User: The target is the plasmid mobilization relaxosome protein MobC from Coriobacteriia.

Target sequence: MGGHGSSKTAHINVRMTPEERATIVARSSHFGMAPSTFMRESALLRDVKPIKVANIEELHALRTDLKRAGNLLNQSVHLGHTYGLDDLGLKSLESAVSEVSDAATRISALLAHASDKK

Starting minibinder: SEYKELEELGEEINELLEKLDAGNDDIEIYLEVRRLMIKASKLFIKVARRKKKPGPKKLKKDVKKLAKTLKKIAKRAKKIV

The two are predicted to dock like this:
């Protein structure tokens, strides 16, 4: 059985009360999972190690910062179609990108290890 | 063109951010947004370095804020570790 990379092409429709939906959404968010993923893994009784988000406030703060950065990037790209940046602006942005890239690589590595460990 | 690629990356980033705003707290979406943002920022730096026309105050201000916000994102990512 080849398990690697299998597409998810089947689905099951589930009706629930608004209260049940709210509970499932809250629980899946606590583990950093989409509701459908959470329901599937739970029903299959899989020993999965999703990222346990111990502080949902930090996750939502990250979302806010990502939204701000996305808006600023789009605005900068719009003007940068016509104009350049001075050396100070370029170096500042390069430094920030390097910091985000280093952090992203470390988090990806830890997530891979967390999935393997119990 | 590189500007078209930047526009496409911006659109993809916005689509993923809309999923997060809809309450989908899938960590893989967070990681993908960060990956695309790094890619778009690197491409923007490459393009902006080639232009010699001085930018308006707004561009300089927005880039300064972008750099500051990216550093905050990196700092939060380290806390998850």
């Amino acid at each position: 059985m080849g398990g690697h990379g299998s597409s998810k092409t089947a689905h099951i429709n589930v009706r629930m009360t608004p209260e049940e939906r709210a509970t499932i959404v809250a629980r899946s968010s606590h583990f950093g999972m989409a509701p459908s993923t959470f329901m599937r893994e739970s029903a299959l009784l899989r020993d999965v190690k999703p990222i346990k988000v111990a502080n949902i406030e930090e996750l939502h703060a990250l979302r806010t910062d990502l939204k701000r950065a996305g808006n600023l990037l789009n605005q900068s790209v719009h003007l940068g179609h016509t104009y350049g940046l001075d050396d100070l602006g370029l170096k500042s942005l390069e430094s920030a990108v390097s910091e985000v890239s280093d952090a992203a690589t470390r988090i990806s590595a830890l997530l891979a290890h967390a999935s393997d460990k119990k | 063109s590189e500007y078209k690629e930047l526009e496409e990356l911006g659109e993809e980033i916005n689509e993923l951010l809309e999923k997060l705003d809809a309450g989908n707290d899938d960590i893989e979406i967070y990681l993908e947004v960060r990956r695309l943002m790094i890619k778009a920022s690197k491409l923007f730096i490459k393009v902006a370095r080639r232009k010699k026309k001085p930018g308006p105050k707004k561009l300089k201000k927005d880039v300064k804020k972008l750099a500051k916000t990216l550093k905050k994102i990196a700092k939060r990512a380290k806390k998850i570790v």

Advisor: All structures and binding changes discussed here are computational predictions, not laboratory measurements.

User: The first round makes p.Arg49Phe and p.Lys71Arg in the binder. Arg49 touches target Leu90 and pairs with Glu94, while Lys71 lies against target Ser95, Ala96 and Glu99. What happens?

Advisor: The pair is predicted to bind worse, so the starting design stays. Phe49 keeps Leu90 but cannot form the salt bridge. Arg71 gains one with Glu99 and hydrogen-bonds to the target's Ser92 backbone. Either substitution could be responsible.

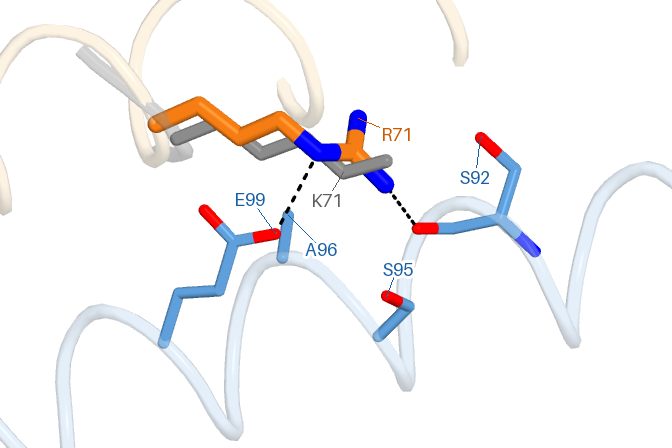
Binder p.Lys71Arg beside target Ser92, Ser95, Ala96 and Glu99, with the old side chain gray, the new orange and target residues blue. Dashes in these pictures mark polar contacts in a single prediction; the text counts only contacts that most of the models share.

User: What about p.Phe44Leu with p.Val81Thr? Phe44, in the binder's second helix, meets target Ser76, Val77, Leu85 and Leu93; Val81 meets target Leu110.

Advisor: The calculation disfavors them, and both are dropped. Leu44 only grazes its surroundings, and Thr81 touches target Arg106 instead. Both lose hydrophobic contact, which may explain the result.

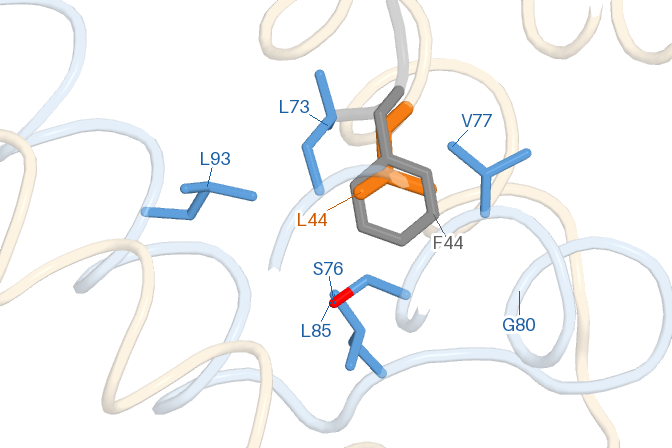
p.Phe44Leu near target Ser76, Val77, Leu85 and Leu93.

User: Next are p.Ala48Val and p.Lys71Gly. Ala48 rests against target Leu85, and Lys71 against target Ser95, Ala96 and Glu99.

Advisor: This is expected to be a stronger binder and becomes the best design so far, carrying both forward. Val48 reaches target Gly80 and Leu90 and forms a backbone hydrogen bond with Leu85, while Gly71 makes little contact. Valine may fill the space better, or removing lysine may let the third helix settle; the effects cannot be separated.

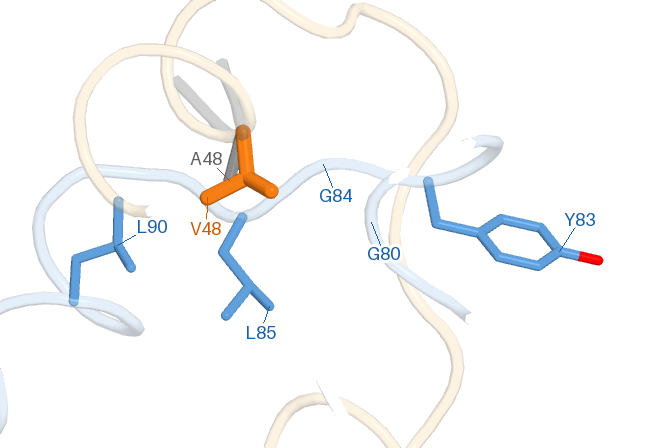
p.Ala48Val among target Gly80, Leu85 and Leu90.

User: And p.Lys51Gly? Lys51 hydrogen-bonds to the target's His81 backbone and touches Tyr83 and Gly84.

Advisor: Predicted binding is about the same, so it is not kept. Gly51 makes a backbone hydrogen bond with target Asp87, and binder Arg50 takes over the His81 bond, perhaps compensating.

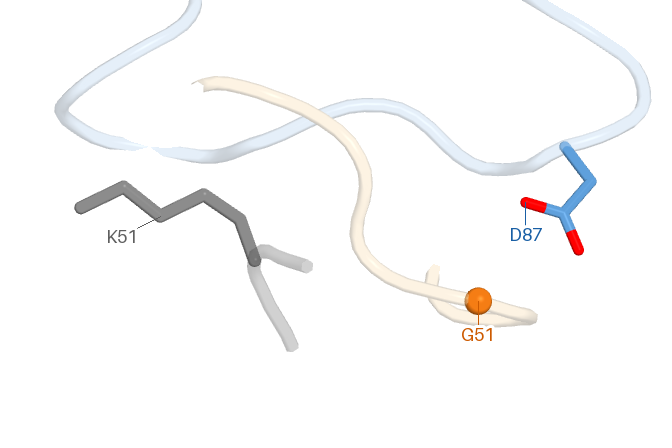
p.Lys51Gly near target Asp87, with the old binder laid onto the new pose.

User: How does p.Leu59Phe fare? Leu59, in the binder's third helix, contacts target Ser76, Leu79, Tyr83 and Leu85.

Advisor: It is computed to be neutral, and leucine stays. The ring adds target Gly80 and Gly84, but binder Lys58 loses Leu79. The site seems to accept more bulk without rewarding it.

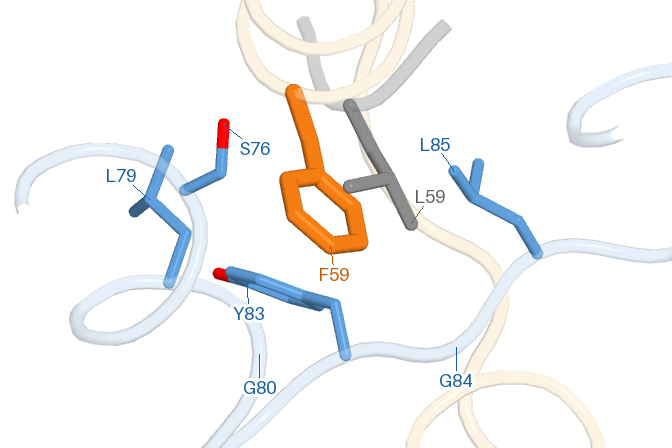
p.Leu59Phe among target Ser76, Leu79, Gly80, Tyr83, Gly84 and Leu85.

User: Now p.Phe44Leu comes with p.Leu66Ile. Phe44 touches target Ser76, Val77 and Leu93; Leu66 touches target Ala69, Leu72, Leu73 and Leu93.

Advisor: The variant is predicted to bind far worse and is discarded. Its placement is too uncertain to describe contacts. Both positions meet target Leu93, so shrinking one side chain and moving the other's branch point may disrupt a shared hydrophobic core.

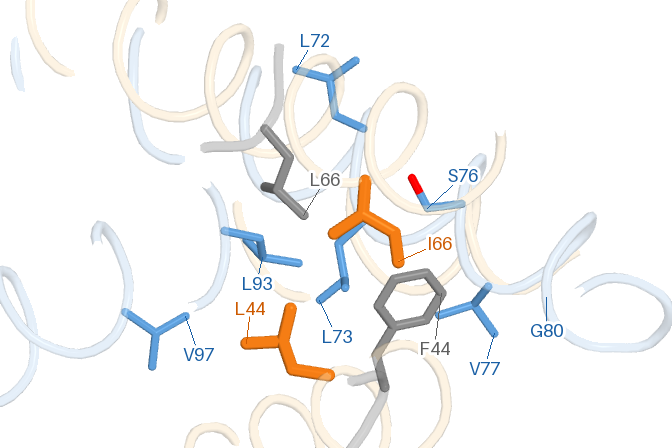
p.Phe44Leu and p.Leu66Ile near target Leu72, Leu73, Val77 and Leu93, with the variant laid onto the earlier design's pose.

User: What does p.Arg34Met do? Arg34, in the binder's second helix, skims target Leu66, Val100, Ala103, Ala104 and Ile107.

Advisor: The calculation favors it, and it joins the best design so far. Met34 nestles against target Val100, Ala103, Ala104 and Ile107. A flexible, uncharged side chain probably suits this nonpolar patch better than arginine, whose charge is costly to bury. Binder Asn24 and Asp25 also gain contacts, with target Ala34 and Ser29 respectively.

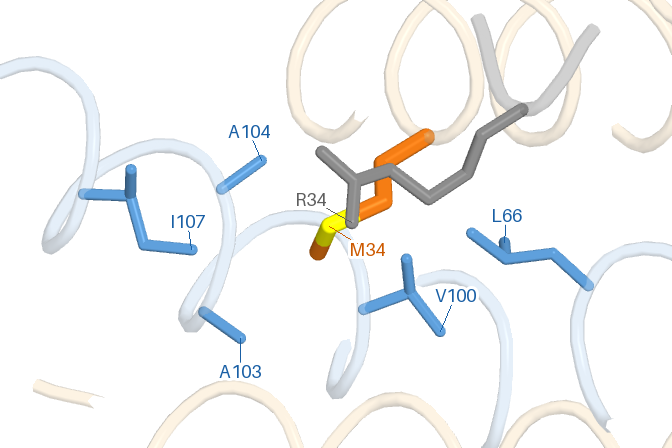
p.Arg34Met facing target Val100, Ala103, Ala104 and Ile107.

User: And p.Gly55Ser? This binder loop residue lightly brushes target Gly84 and Leu85.

Advisor: Expected binding hardly changes, so glycine remains. Ser55 touches Leu85 and forms a backbone hydrogen bond with Gly84, but binder Lys53 loses one with target Asp86, possibly an even trade.

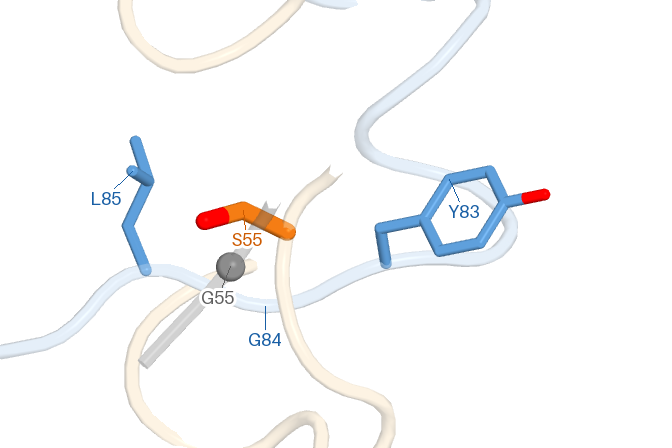
p.Gly55Ser beside target Tyr83, Gly84 and Leu85.

User: The next round is p.Ala74Ile. Ala74, in the binder's third helix, sits against target Glu99 and Val100.

Advisor: This is computed to be unfavorable and is set aside. Ile74 touches the same residues, while binder Met34 loses Val100 and other contacts shift. The branched side chain may crowd a spot that alanine already fills.

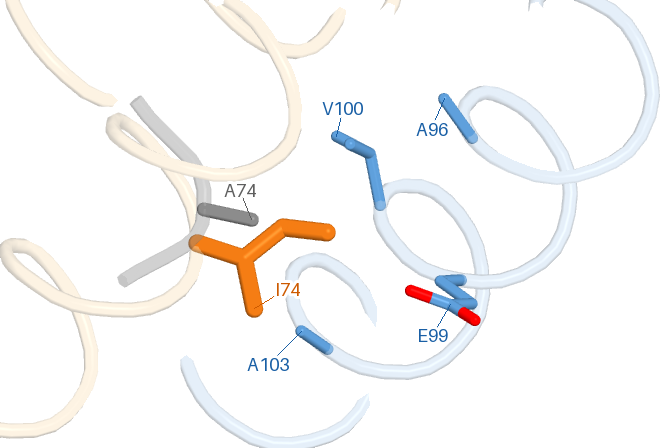
p.Ala74Ile beside target Ala96, Glu99, Val100 and Ala103.

User: What about p.Tyr3Ile, in the binder's first helix? Tyr3 leans on target Val77 and His81.

Advisor: The calculation has no clear preference, so tyrosine stays. Ile3 keeps only His81, to which binder Glu7 now hydrogen-bonds. The ring appears dispensable.

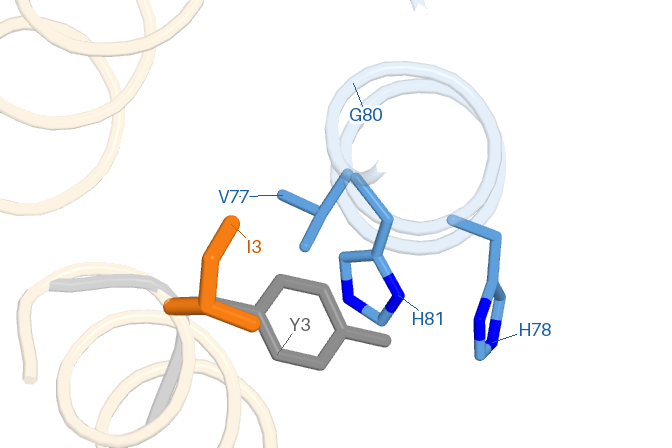
p.Tyr3Ile near target Val77, His78 and His81.

User: Then come p.Leu20Val and p.Lys78Pro. Leu20 contacts target Arg63, including through a backbone hydrogen bond, and Lys78 touches target Ala103.

Advisor: Together they leave predicted binding about level, and neither is kept. Val20 retains the contact without the bond; Pro78 adds target Arg106. Proline usually disturbs helices but may be tolerated so near the chain's end.

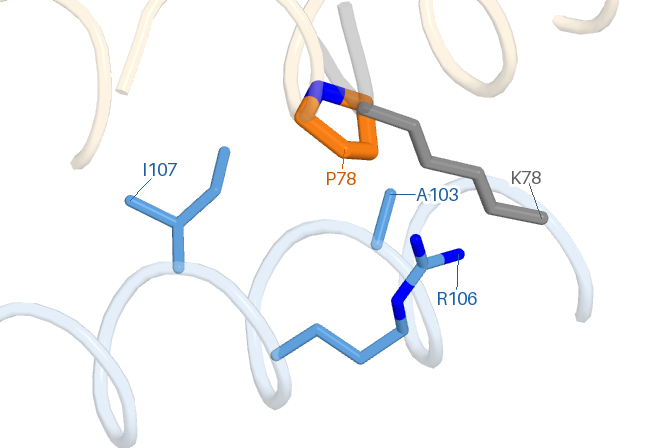
p.Lys78Pro beside target Ala103, Arg106 and Ile107.

User: And p.Pro54Lys? Pro54, in a binder loop, makes faint contact with target Leu85 and Asp86.

Advisor: A similar binder is expected, so proline remains. Lys54 only grazes target Tyr83 and Gly84. The loop swaps backbone hydrogen bonds from Asp86 to Gly84, suggesting it has several comparable arrangements.

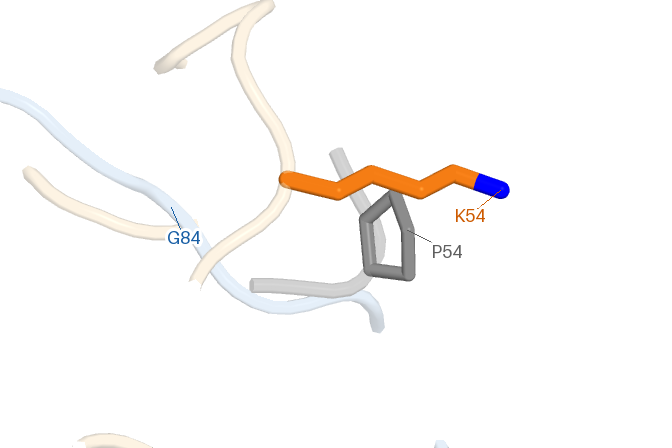
p.Pro54Lys near target Gly84, with the old binder laid onto the new pose.

User: How about p.Asp25Leu with p.Lys65Glu? Asp25 hydrogen-bonds to target Ser29, Met33 and His60, touches Leu59 and pairs with Arg63. Lys65 touches target Leu72, close to the like-charged Arg68.

Advisor: The pair is computed to be neutral and is not adopted. Leu25 gives up the polar bonds and rests on target Leu59 and His60, while Glu65 forms a salt bridge with Arg68. Loss and gain may cancel, or both may matter little.

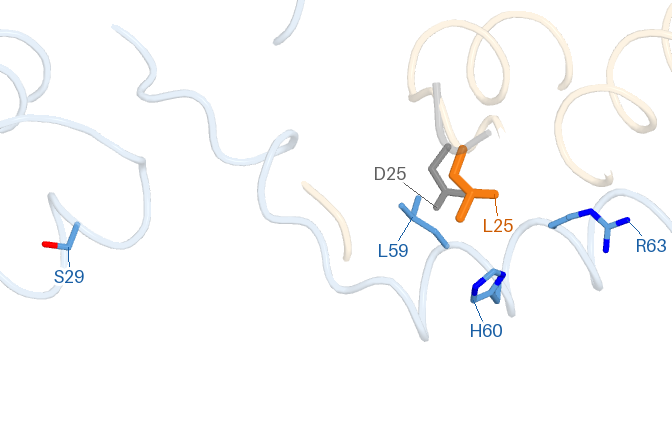
p.Asp25Leu among target Ser29, Leu59, His60 and Arg63.

User: What if p.Asp25Glu accompanies p.Glu28Pro? Asp25 has those same partners, and Glu28 touches target Leu111.

Advisor: Again, predicted binding is largely unchanged, and neither carries forward. Glu25 keeps target His60 and Arg63 but loses the rest; Pro28 just brushes target Gly32 and Leu111. Asp25's full network seems unnecessary.

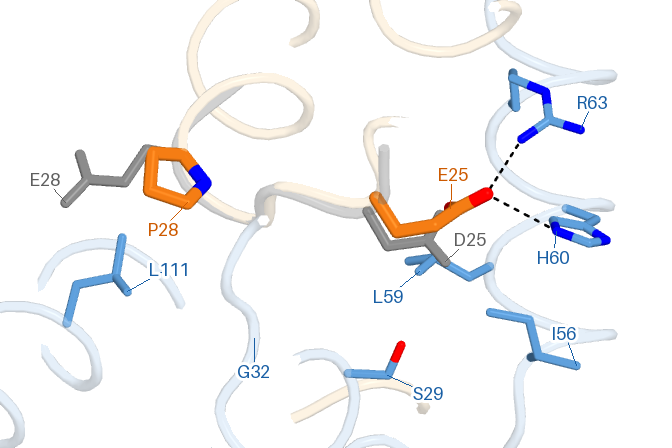
p.Asp25Glu and p.Glu28Pro near target Ser29, Gly32, His60, Arg63 and Leu111.

User: And p.Lys72Val? Binder Lys72 only just reaches target Asp65.

Advisor: The calculation is indifferent, so lysine stays. Val72 is similarly remote from Asp65, suggesting the positive charge contributes little.

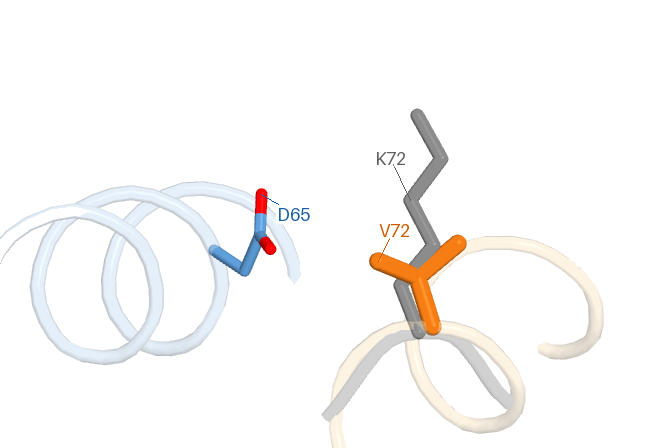
p.Lys72Val near target Asp65.

User: Next are p.Asp26Ser and p.Ala40Val. Asp26 skims target Gly32, Met33 and Ala34, and Ala40 skims target Leu73.

Advisor: They are predicted to bind about equally well and are left out. Ser26 has no lasting contact, while Val40 meets Leu73 more fully. Binder Asn24 and Asp25 lose contacts, perhaps offsetting that gain.

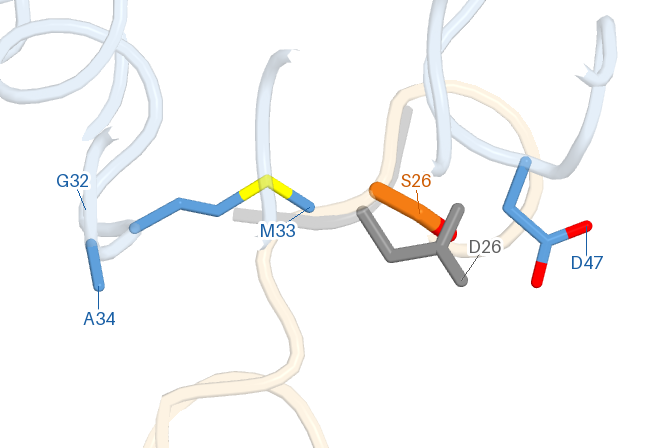
p.Asp26Ser near target Gly32, Met33 and Ala34.

User: What about p.Val33Ile with p.Arg49Val? Val33 touches target Leu66, and Arg49 forms salt bridges with target Asp87 and Glu94.

Advisor: No real change is computed, so both originals remain. Ile33 keeps Leu66, and Val49 trades the bridges for target Leu90. Those bridges seem replaceable here, which cautions against blaming the first round on a lost bridge alone.

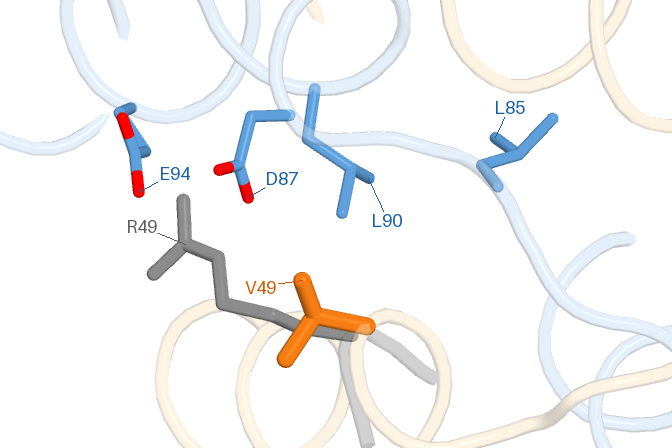
p.Arg49Val near target Asp87, Leu90 and Glu94.

User: And p.Phe44Tyr with p.Ile80Arg? Phe44 contacts target Leu73, Ser76, Val77 and Leu93. Ile80 lies against target Glu58 and Leu59, with a backbone hydrogen bond to Ala54.

Advisor: This is expected to be a weaker binder, so neither is kept. Tyr44 retains its neighbors and hydrogen-bonds to the Ser76 backbone, but binder Val48 and Leu59 lose target Gly80. Arg80 loses its backbone bond and makes only glancing contacts. Crowding by the hydroxyl, the loss of isoleucine, or both could be responsible.

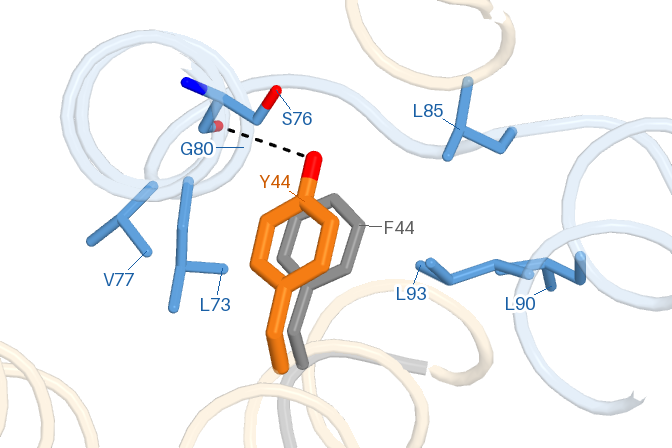
p.Phe44Tyr among target Leu73, Ser76, Val77, Gly80 and Leu93.

User: Which design is best overall, and what does this target want?

Advisor: The best carries p.Arg34Met, p.Ala48Val and p.Lys71Gly. It is predicted to bind far better than the start, with a confidently modelled interface.

Final sequence: SEYKELEELGEEINELLEKLDAGNDDIEIYLEVMRLMIKASKLFIKVVRRKKKPGPKKLKKDVKKLAKTLGKIAKRAKKIV

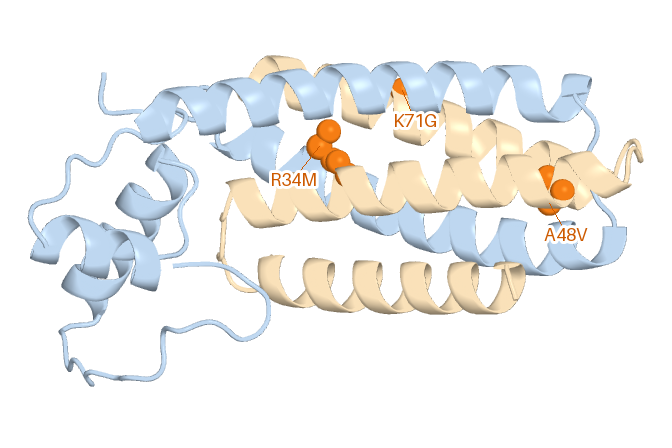
The final complex, with the target pale blue, the binder pale orange and side chains that differ from the start as orange spheres.

The predictions favor a largely hydrophobic face on the binder's second and third helices. The clearest preference is methionine over arginine at binder position 34, facing target Val100, Ala103, Ala104 and Ile107. Valine at 48, near target Gly80 and Leu90, and glycine at 71 are favored as a pair. Binder Phe44 and Leu66, around target Leu73 and Leu93, look worth preserving. Every variant replacing Phe44 is disfavored, though each carries a second substitution.

The calculations argue against enlarging binder Ala74 to isoleucine and, less certainly, against replacing binder Ile80 or Val81 with polar residues. They tolerate changes to the binder's loops and several salt bridges, so close nonpolar fit without crowding appears to matter more than extra polar bonds.